# Shaping a minibinder against a MarR family regulator

The starting design is a 63-residue minibinder that lies along a largely helical face of a MarR family transcriptional regulator from Xanthomonadales. All structures and binding outcomes here are computed rather than measured.

Target: MKQADKPHRTMKQPDPLPPAQPLTLQLETFVPYQLSVLSNRVSQAISAEYYRRFGLVMTEWRTMCVLGRYPGLSAGEVAEQTAMDKVAVSRAVARLLERGLVSRDIHGDDRRRSVLALSEKGRDLHDTVAPLVLECERRLLSVLDESEVAQLHALMQRLAGSGMDNLLAGLKDAPVSPVSSADRNPPLG

Starting design: DDDEDEKAAAEFLEYLEELREYAKAQGLSPEEIKRLELFADNLNAYSDEPYPIEEILIRFRRQ

Here is the predicted structure of the unmutated complex.
Amino acid sequence: MKQADKPHRTMKQPDPLPPAQPLTLQLETFVPYQLSVLSNRVSQAISAEYYRRFGLVMTEWRTMCVLGRYPGLSAGEVAEQTAMDKVAVSRAVARLLERGLVSRDIHGDDRRRSVLALSEKGRDLHDTVAPLVLECERRLLSVLDESEVAQLHALMQRLAGSGMDNLLAGLKDAPVSPVSSADRNPPLG
Amino acid sequence: DDDEDEKAAAEFLEYLEELREYAKAQGLSPEEIKRLELFADNLNAYSDEPYPIEEILIRFRRQ
Repeated sequence: MKQADKPHRTMKQPDPLPPAQPLTLQLETFVPYQLSVLSNRVSQAISAEYYRRFGLVMTEWRTMCVLGRYPGLSAGEVAEQTAMDKVAVSRAVARLLERGLVSRDIHGDDRRRSVLALSEKGRDLHDTVAPLVLECERRLLSVLDESEVAQLHALMQRLAGSGMDNLLAGLKDAPVSPVSSADRNPPLG
Repeated sequence: DDDEDEKAAAEFLEYLEELREYAKAQGLSPEEIKRLELFADNLNAYSDEPYPIEEILIRFRRQ
């Protein structure tokens, strides 16, 4: 043998290790749970600040942000961009339209192709709210130095890109257990 | 489509009215009710069915 990794000395050989315990979900170190909890708590704290001053709830603010960055999206495309539920986005859009913060343009005769954009009033409000939200972000990140912030960005981007690709590919390629002919055709009666 | 969006918005406005009336009956102030509505928006943003209004208040009081 080319390598011997562990010497066995004259010491008493230890008992065999017990079998590995069944996999248990440890929420404190389960990254998807950690991300969910942190995101929820941060969103609630930041939205409290802009809601108090401007009467915007989180779903409305996020919809406005997406439309400011990508004018001309449908409500469904906003939902895809924000990872929010389509019905929640639809409610937010209806309220933003009522407040005159978003405008709707019907594309041709097809109402299903209507597209959304910030109105002039909506742009003004977005630009008023944005500095507040950025200050909230600054306070949140103040416990990290510049290197740690840069690393956080890079890690999140890598998880959102290739990490998600690996997750989805693994689900599509999950092995299928072979099934014998006897198992598929159980005996009658 | 736009008709389904309008229906979903109307149903959610009705849900919010029920939440407000329930909160008033539970003794919440107008300012607390505004915070509760924000809390409900946050919780329901990722769910295709709104949480029951009693559950919203229970979770709100635990934070």

The binder's second helix runs past target Gln44, Tyr51, Val57 to Thr59 and Met84. Its first helix meets target Ser90 and Arg91, and its acidic N-terminus reaches target Arg104 and Arg111. Each mutant carries substitutions in the binder and is compared with the incumbent, the best design so far.

## 1. What does Asp2 to Thr do?

Prediction: Affinity is expected to stay about the same. Threonine still touches target Arg104, but loses aspartate's salt bridge to it and the hydrogen bond to target Ser114. Those bonds appear dispensable, and the starting design stays.

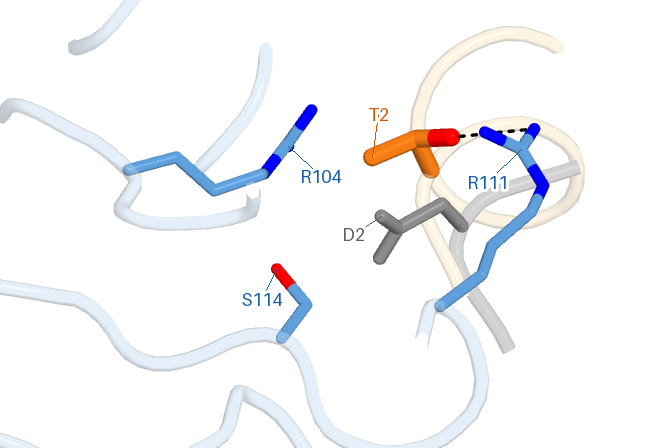
Asp2 to Thr near target Arg104, Arg111 and Ser114, with the old side chain gray, the new one orange and target residues blue. Only one of the repeated predictions is pictured each time, with dashes for its possible hydrogen bonds; the text counts only contacts that most of the models share.

## 2. How does Asp5 to Glu fare?

Prediction: Binding is predicted to change little, so the incumbent stands. The longer acid trades a hydrogen bond with target Ser90 for a salt bridge with target Arg104, while binder Asp1 and Asp2 lose contacts. Gains and losses may cancel.

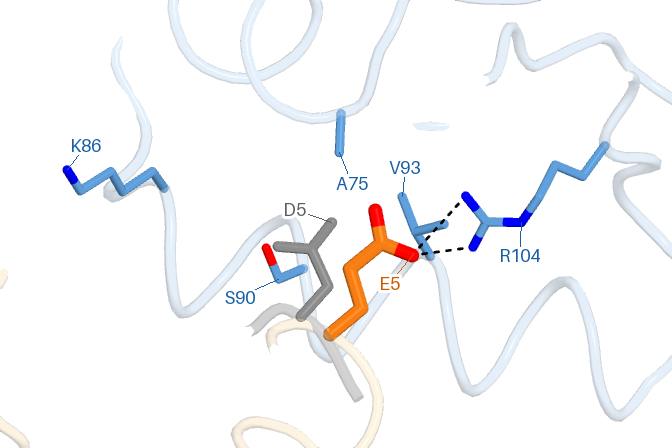
Asp5 to Glu near target Ser90 and Arg104.

## 3. What about Glu37 to Asn?

Prediction: No real change in affinity is expected, and the substitution is dropped. Glutamate has no stable contact here, and asparagine only grazes target Tyr51.

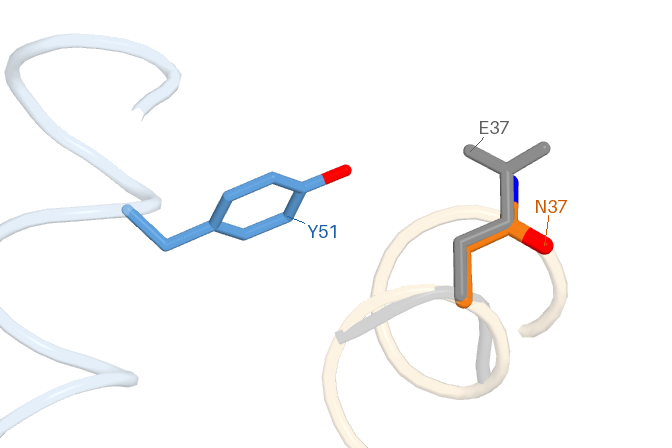
Glu37 to Asn beside target Tyr51.

## 4. What comes of Asp5 to Glu, Phe12 to Leu and Leu38 to Phe?

Prediction: The trio is predicted to weaken binding, and its placement is uncertain. In the incumbent, Phe12 rests on target Arg91, and Leu38 sits among target Ser47, Ala48, Tyr51 and Val57, where a ring could be too bulky. Glu5 is tolerated alone, so suspicion falls on the other two.

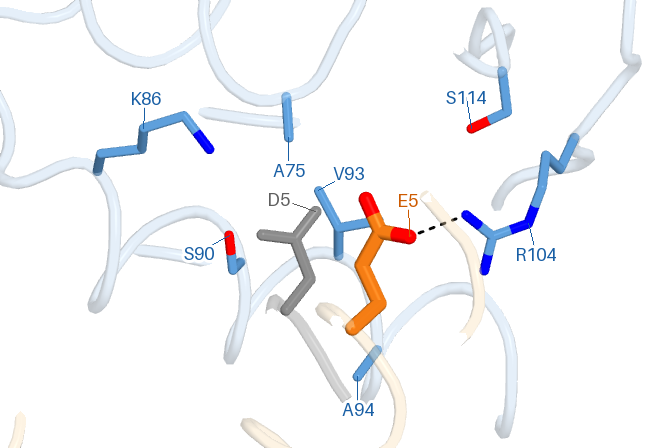
Asp5 to Glu near target Ser90, Ala94 and Arg104.

## 5. What follows from Asn42 to Lys?

Prediction: Lysine is expected to reduce affinity, with no reliable pose emerging. Asparagine fits against target Gln44 and Met58, a spot that may not accommodate a long, positively charged side chain.

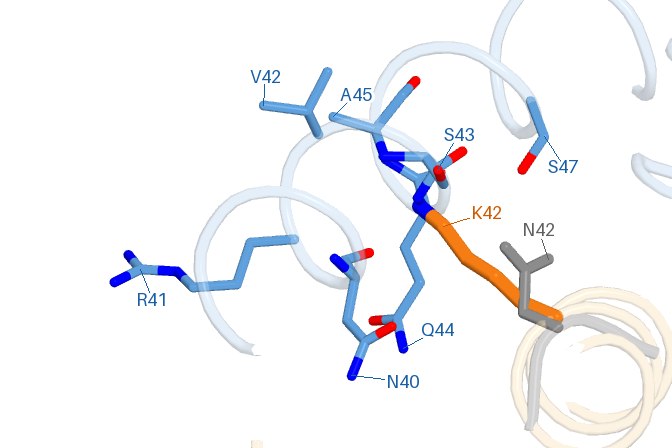
Asn42 to Lys, overlaid on the incumbent's pose, near target Asn40, Ser43 and Gln44.

## 6. How do Asp2 to Gln, Tyr46 to Gln and Ser47 to Tyr combine?

Prediction: Weaker binding is predicted, and the docking is doubtful. Tyr46 covers target Met58, Ala83 and Met84 and hydrogen-bonds to target Arg62, whereas binder Ser47 only skims target Asp85. Losing the ring at 46 is a plausible cause, though it is not isolated.

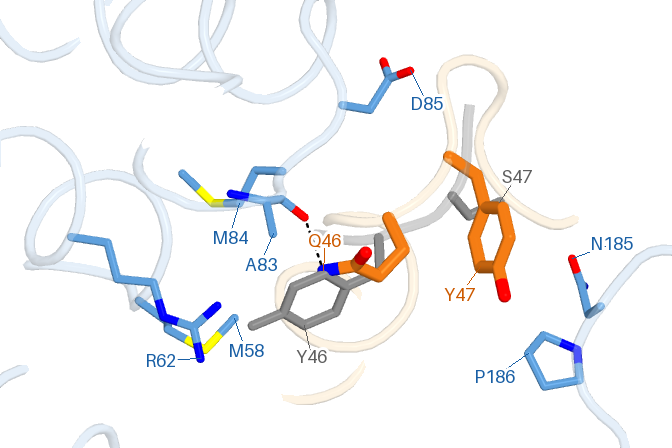
Tyr46 to Gln and Ser47 to Tyr near target Met58, Arg62, Met84 and Asp85.

## 7. What do Glu6 to Asn and Glu37 to Gln bring?

Prediction: The pair is expected to reduce affinity, leaving the pose unresolved. Neither glutamate holds a lasting target contact, so the contacts do not explain this.

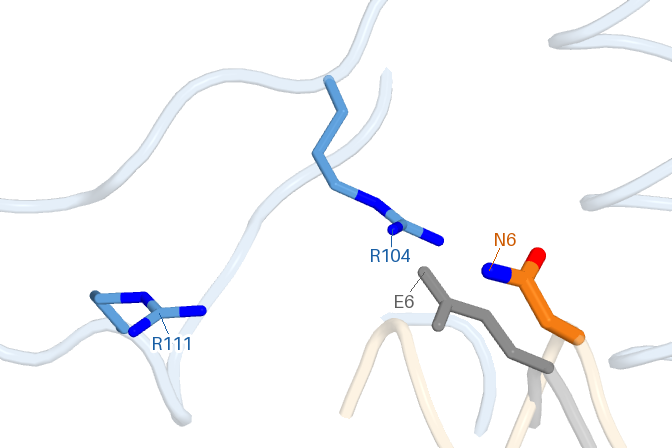
Glu6 to Asn with target Arg104 and Arg111.

## 8. What happens with Leu38 to Val and Asn42 to Gln?

Prediction: This mutant is predicted to strengthen binding greatly and becomes the incumbent. Valine keeps leucine's contacts with target Ser47, Ala48 and Tyr51, giving up Val57. Glutamine retains asparagine's packing and adds hydrogen bonds to the backbone of target Asn40 and Gln44.

Binder Glu37 now bonds to target Tyr51, and binder Leu13 reaches target Arg95. A smaller residue at 38 and a longer amide at 42 may seat the helix better, but their shares cannot be separated.

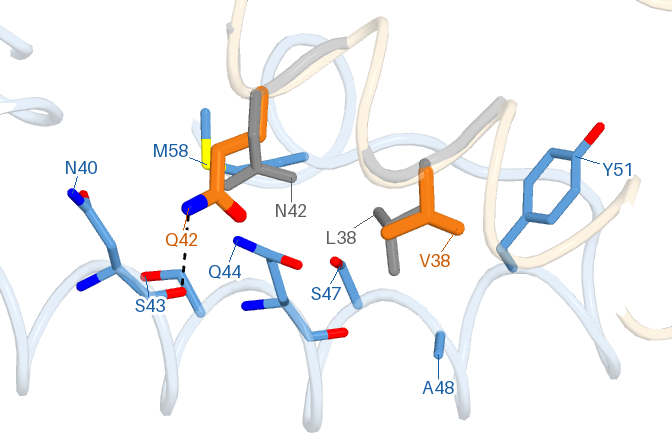
Leu38 to Val and Asn42 to Gln, with the earlier binder overlaid on the mutant's pose, near target Asn40, Gln44 and Tyr51.

## 9. Where do Ala9 to Leu, Phe12 to Val and Val38 to Arg lead?

Prediction: Affinity is expected to fall sharply, and no trustworthy pose appears. Arginine may put too much bulk and charge into valine's niche by target Ala48 and Tyr51. Removing the ring that meets target Arg91, or enlarging Ala9 beside target Ala94, could also contribute.

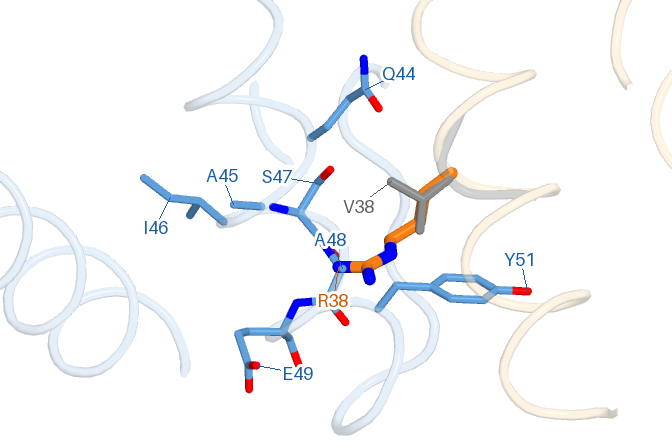
Val38 to Arg, overlaid on the incumbent's pose, near target Ser47, Ala48 and Tyr51.

## 10. What is the effect of Asp41 to Glu?

Prediction: This substitution is predicted to weaken binding severely, with the binder's position left unclear. Aspartate touches target Val57 and hydrogen-bonds to the backbone of target Met58 and Thr59 and to the Thr59 side chain. Glutamate keeps the charge, so its extra methylene probably spoils a precise fit.

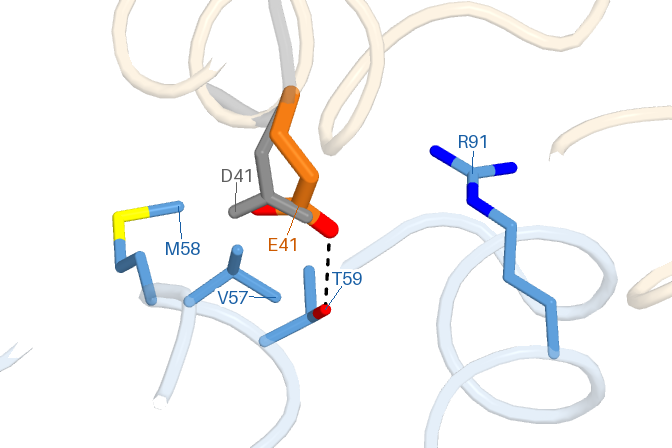
Asp41 to Glu beside target Val57, Met58 and Thr59.

## 11. And Ala8 to Phe?

Prediction: The substitution is expected to reduce affinity and is not kept. Alanine just brushes target Arg91, while the ring settles on target Val87. The contacts alone do not account for the loss.

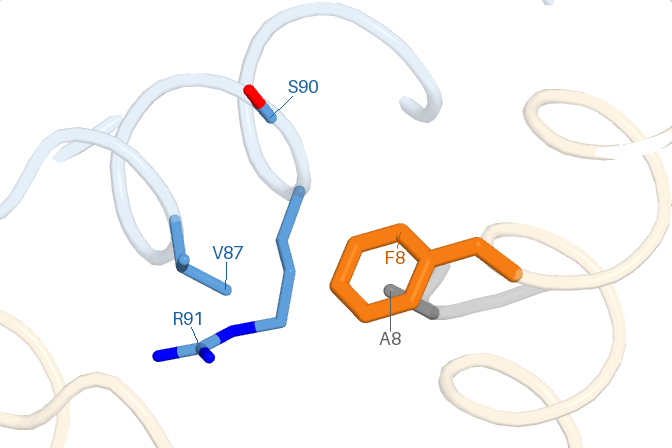
Ala8 to Phe near target Val87, Ser90 and Arg91.

## 12. What results from Asp2 to Trp, Asp41 to Thr and Asp48 to Lys?

Prediction: Much weaker binding is predicted, without a dependable pose. Threonine probably cannot reproduce Asp41's hydrogen bonds. The mutant also removes the acid paired with target Arg104 and puts a positive charge near target Arg91, so the cause may be shared.

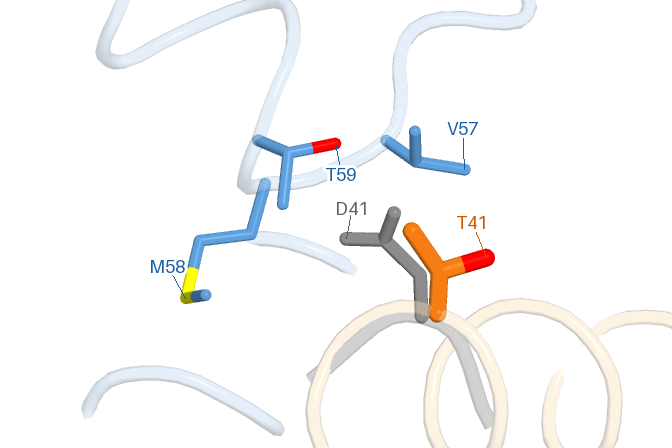
Asp41 to Thr, overlaid on the incumbent's pose, beside target Val57, Met58 and Thr59.

## 13. How do Asp1 to Met, Ala8 to Phe and Lys34 to Ile fare together?

Prediction: They are expected to enhance affinity, and all three enter the incumbent. Methionine reaches target Leu97 and Glu98, where aspartate had no steady partner. Phe8 now lies against target Arg91 and Ala94. Isoleucine swaps lysine's packing on target Tyr51 for light contact with target Ala48, Tyr51 and Arg52.

Binder Phe12 gains target Arg95, while binder Asp2 loses its salt bridge. Since Phe8 alone is unfavorable, its value seems to depend on how the first helix sits.

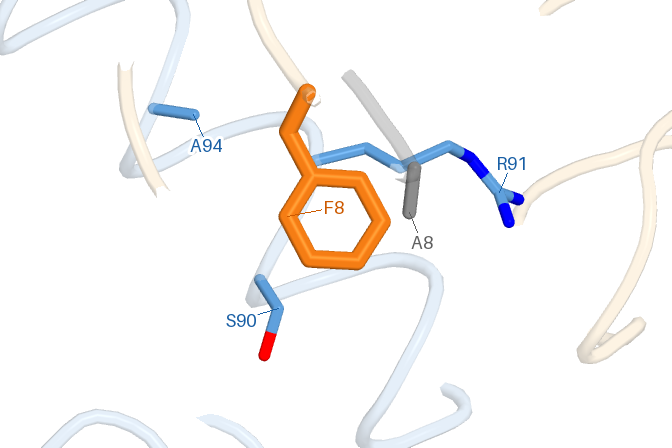
Ala8 to Phe near target Ser90, Arg91 and Ala94.

## 14. What about Phe12 to Asn, Asp41 to Leu and Asp48 to Asn?

Prediction: The set is predicted to weaken binding greatly, and the pose is again uncertain. Leucine's side chain cannot hydrogen-bond to target Met58 or Thr59, a likely cost. Phe12's contact with target Arg95 and Asp48's with target Val87 are also disturbed by substitution, so no single cause is established.

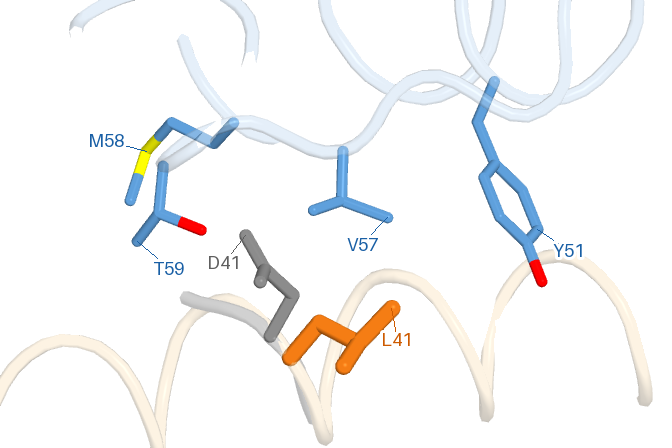
Asp41 to Leu near target Tyr51, Val57, Met58 and Thr59.

## 15. What does Glu37 to Val do?

Prediction: Valine is expected to enhance affinity substantially and is kept. It gives up glutamate's hydrogen bond to target Tyr51 but still packs against that residue, and binder Ile34 closes onto target Ala48. Asparagine here made little difference in the starting design, suggesting that nonpolar contact matters more than simply removing the charge.

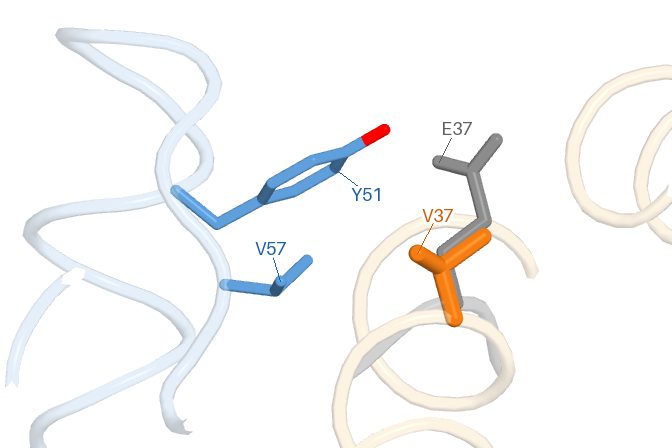
Glu37 to Val near target Tyr51 and Val57.

## What the target wants

The mutant from trial 15 is the best overall, with a confidently modelled interface and far stronger predicted binding than the start. It carries Met1, Phe8, Ile34, Val37, Val38 and Gln42.

Final design: MDDEDEKFAAEFLEYLEELREYAKAQGLSPEEIIRLVVFADQLNAYSDEPYPIEEILIRFRRQ

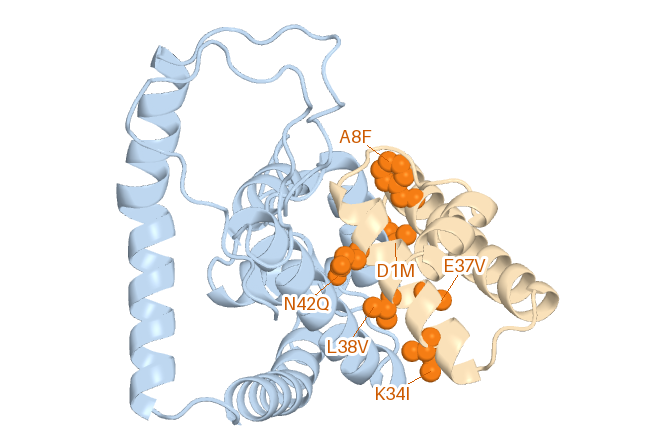
The final complex, with the target pale blue, the binder pale orange and side chains that differ from the start as orange spheres.

The predictions favor a short acid at binder position 41, where aspartate bonds to target Met58 and Thr59. They favor compact nonpolar side chains at binder 34, 37 and 38 around target Ala48 and Tyr51, and a neutral amide at 42, with glutamine reaching target Asn40 and Ser43.

On less direct evidence, they favor keeping binder Tyr46 against target Arg62 and Met84, and Phe12 against target Val57 and Arg95. Binder Met1 and Phe8 are supported only in combination with Ile34.

The predictions argue against replacing binder Asp41, even with glutamate, against lysine at 42, and more tentatively against bulky residues at 38. Extra salt bridges near the binder's N-terminus appear to offer little.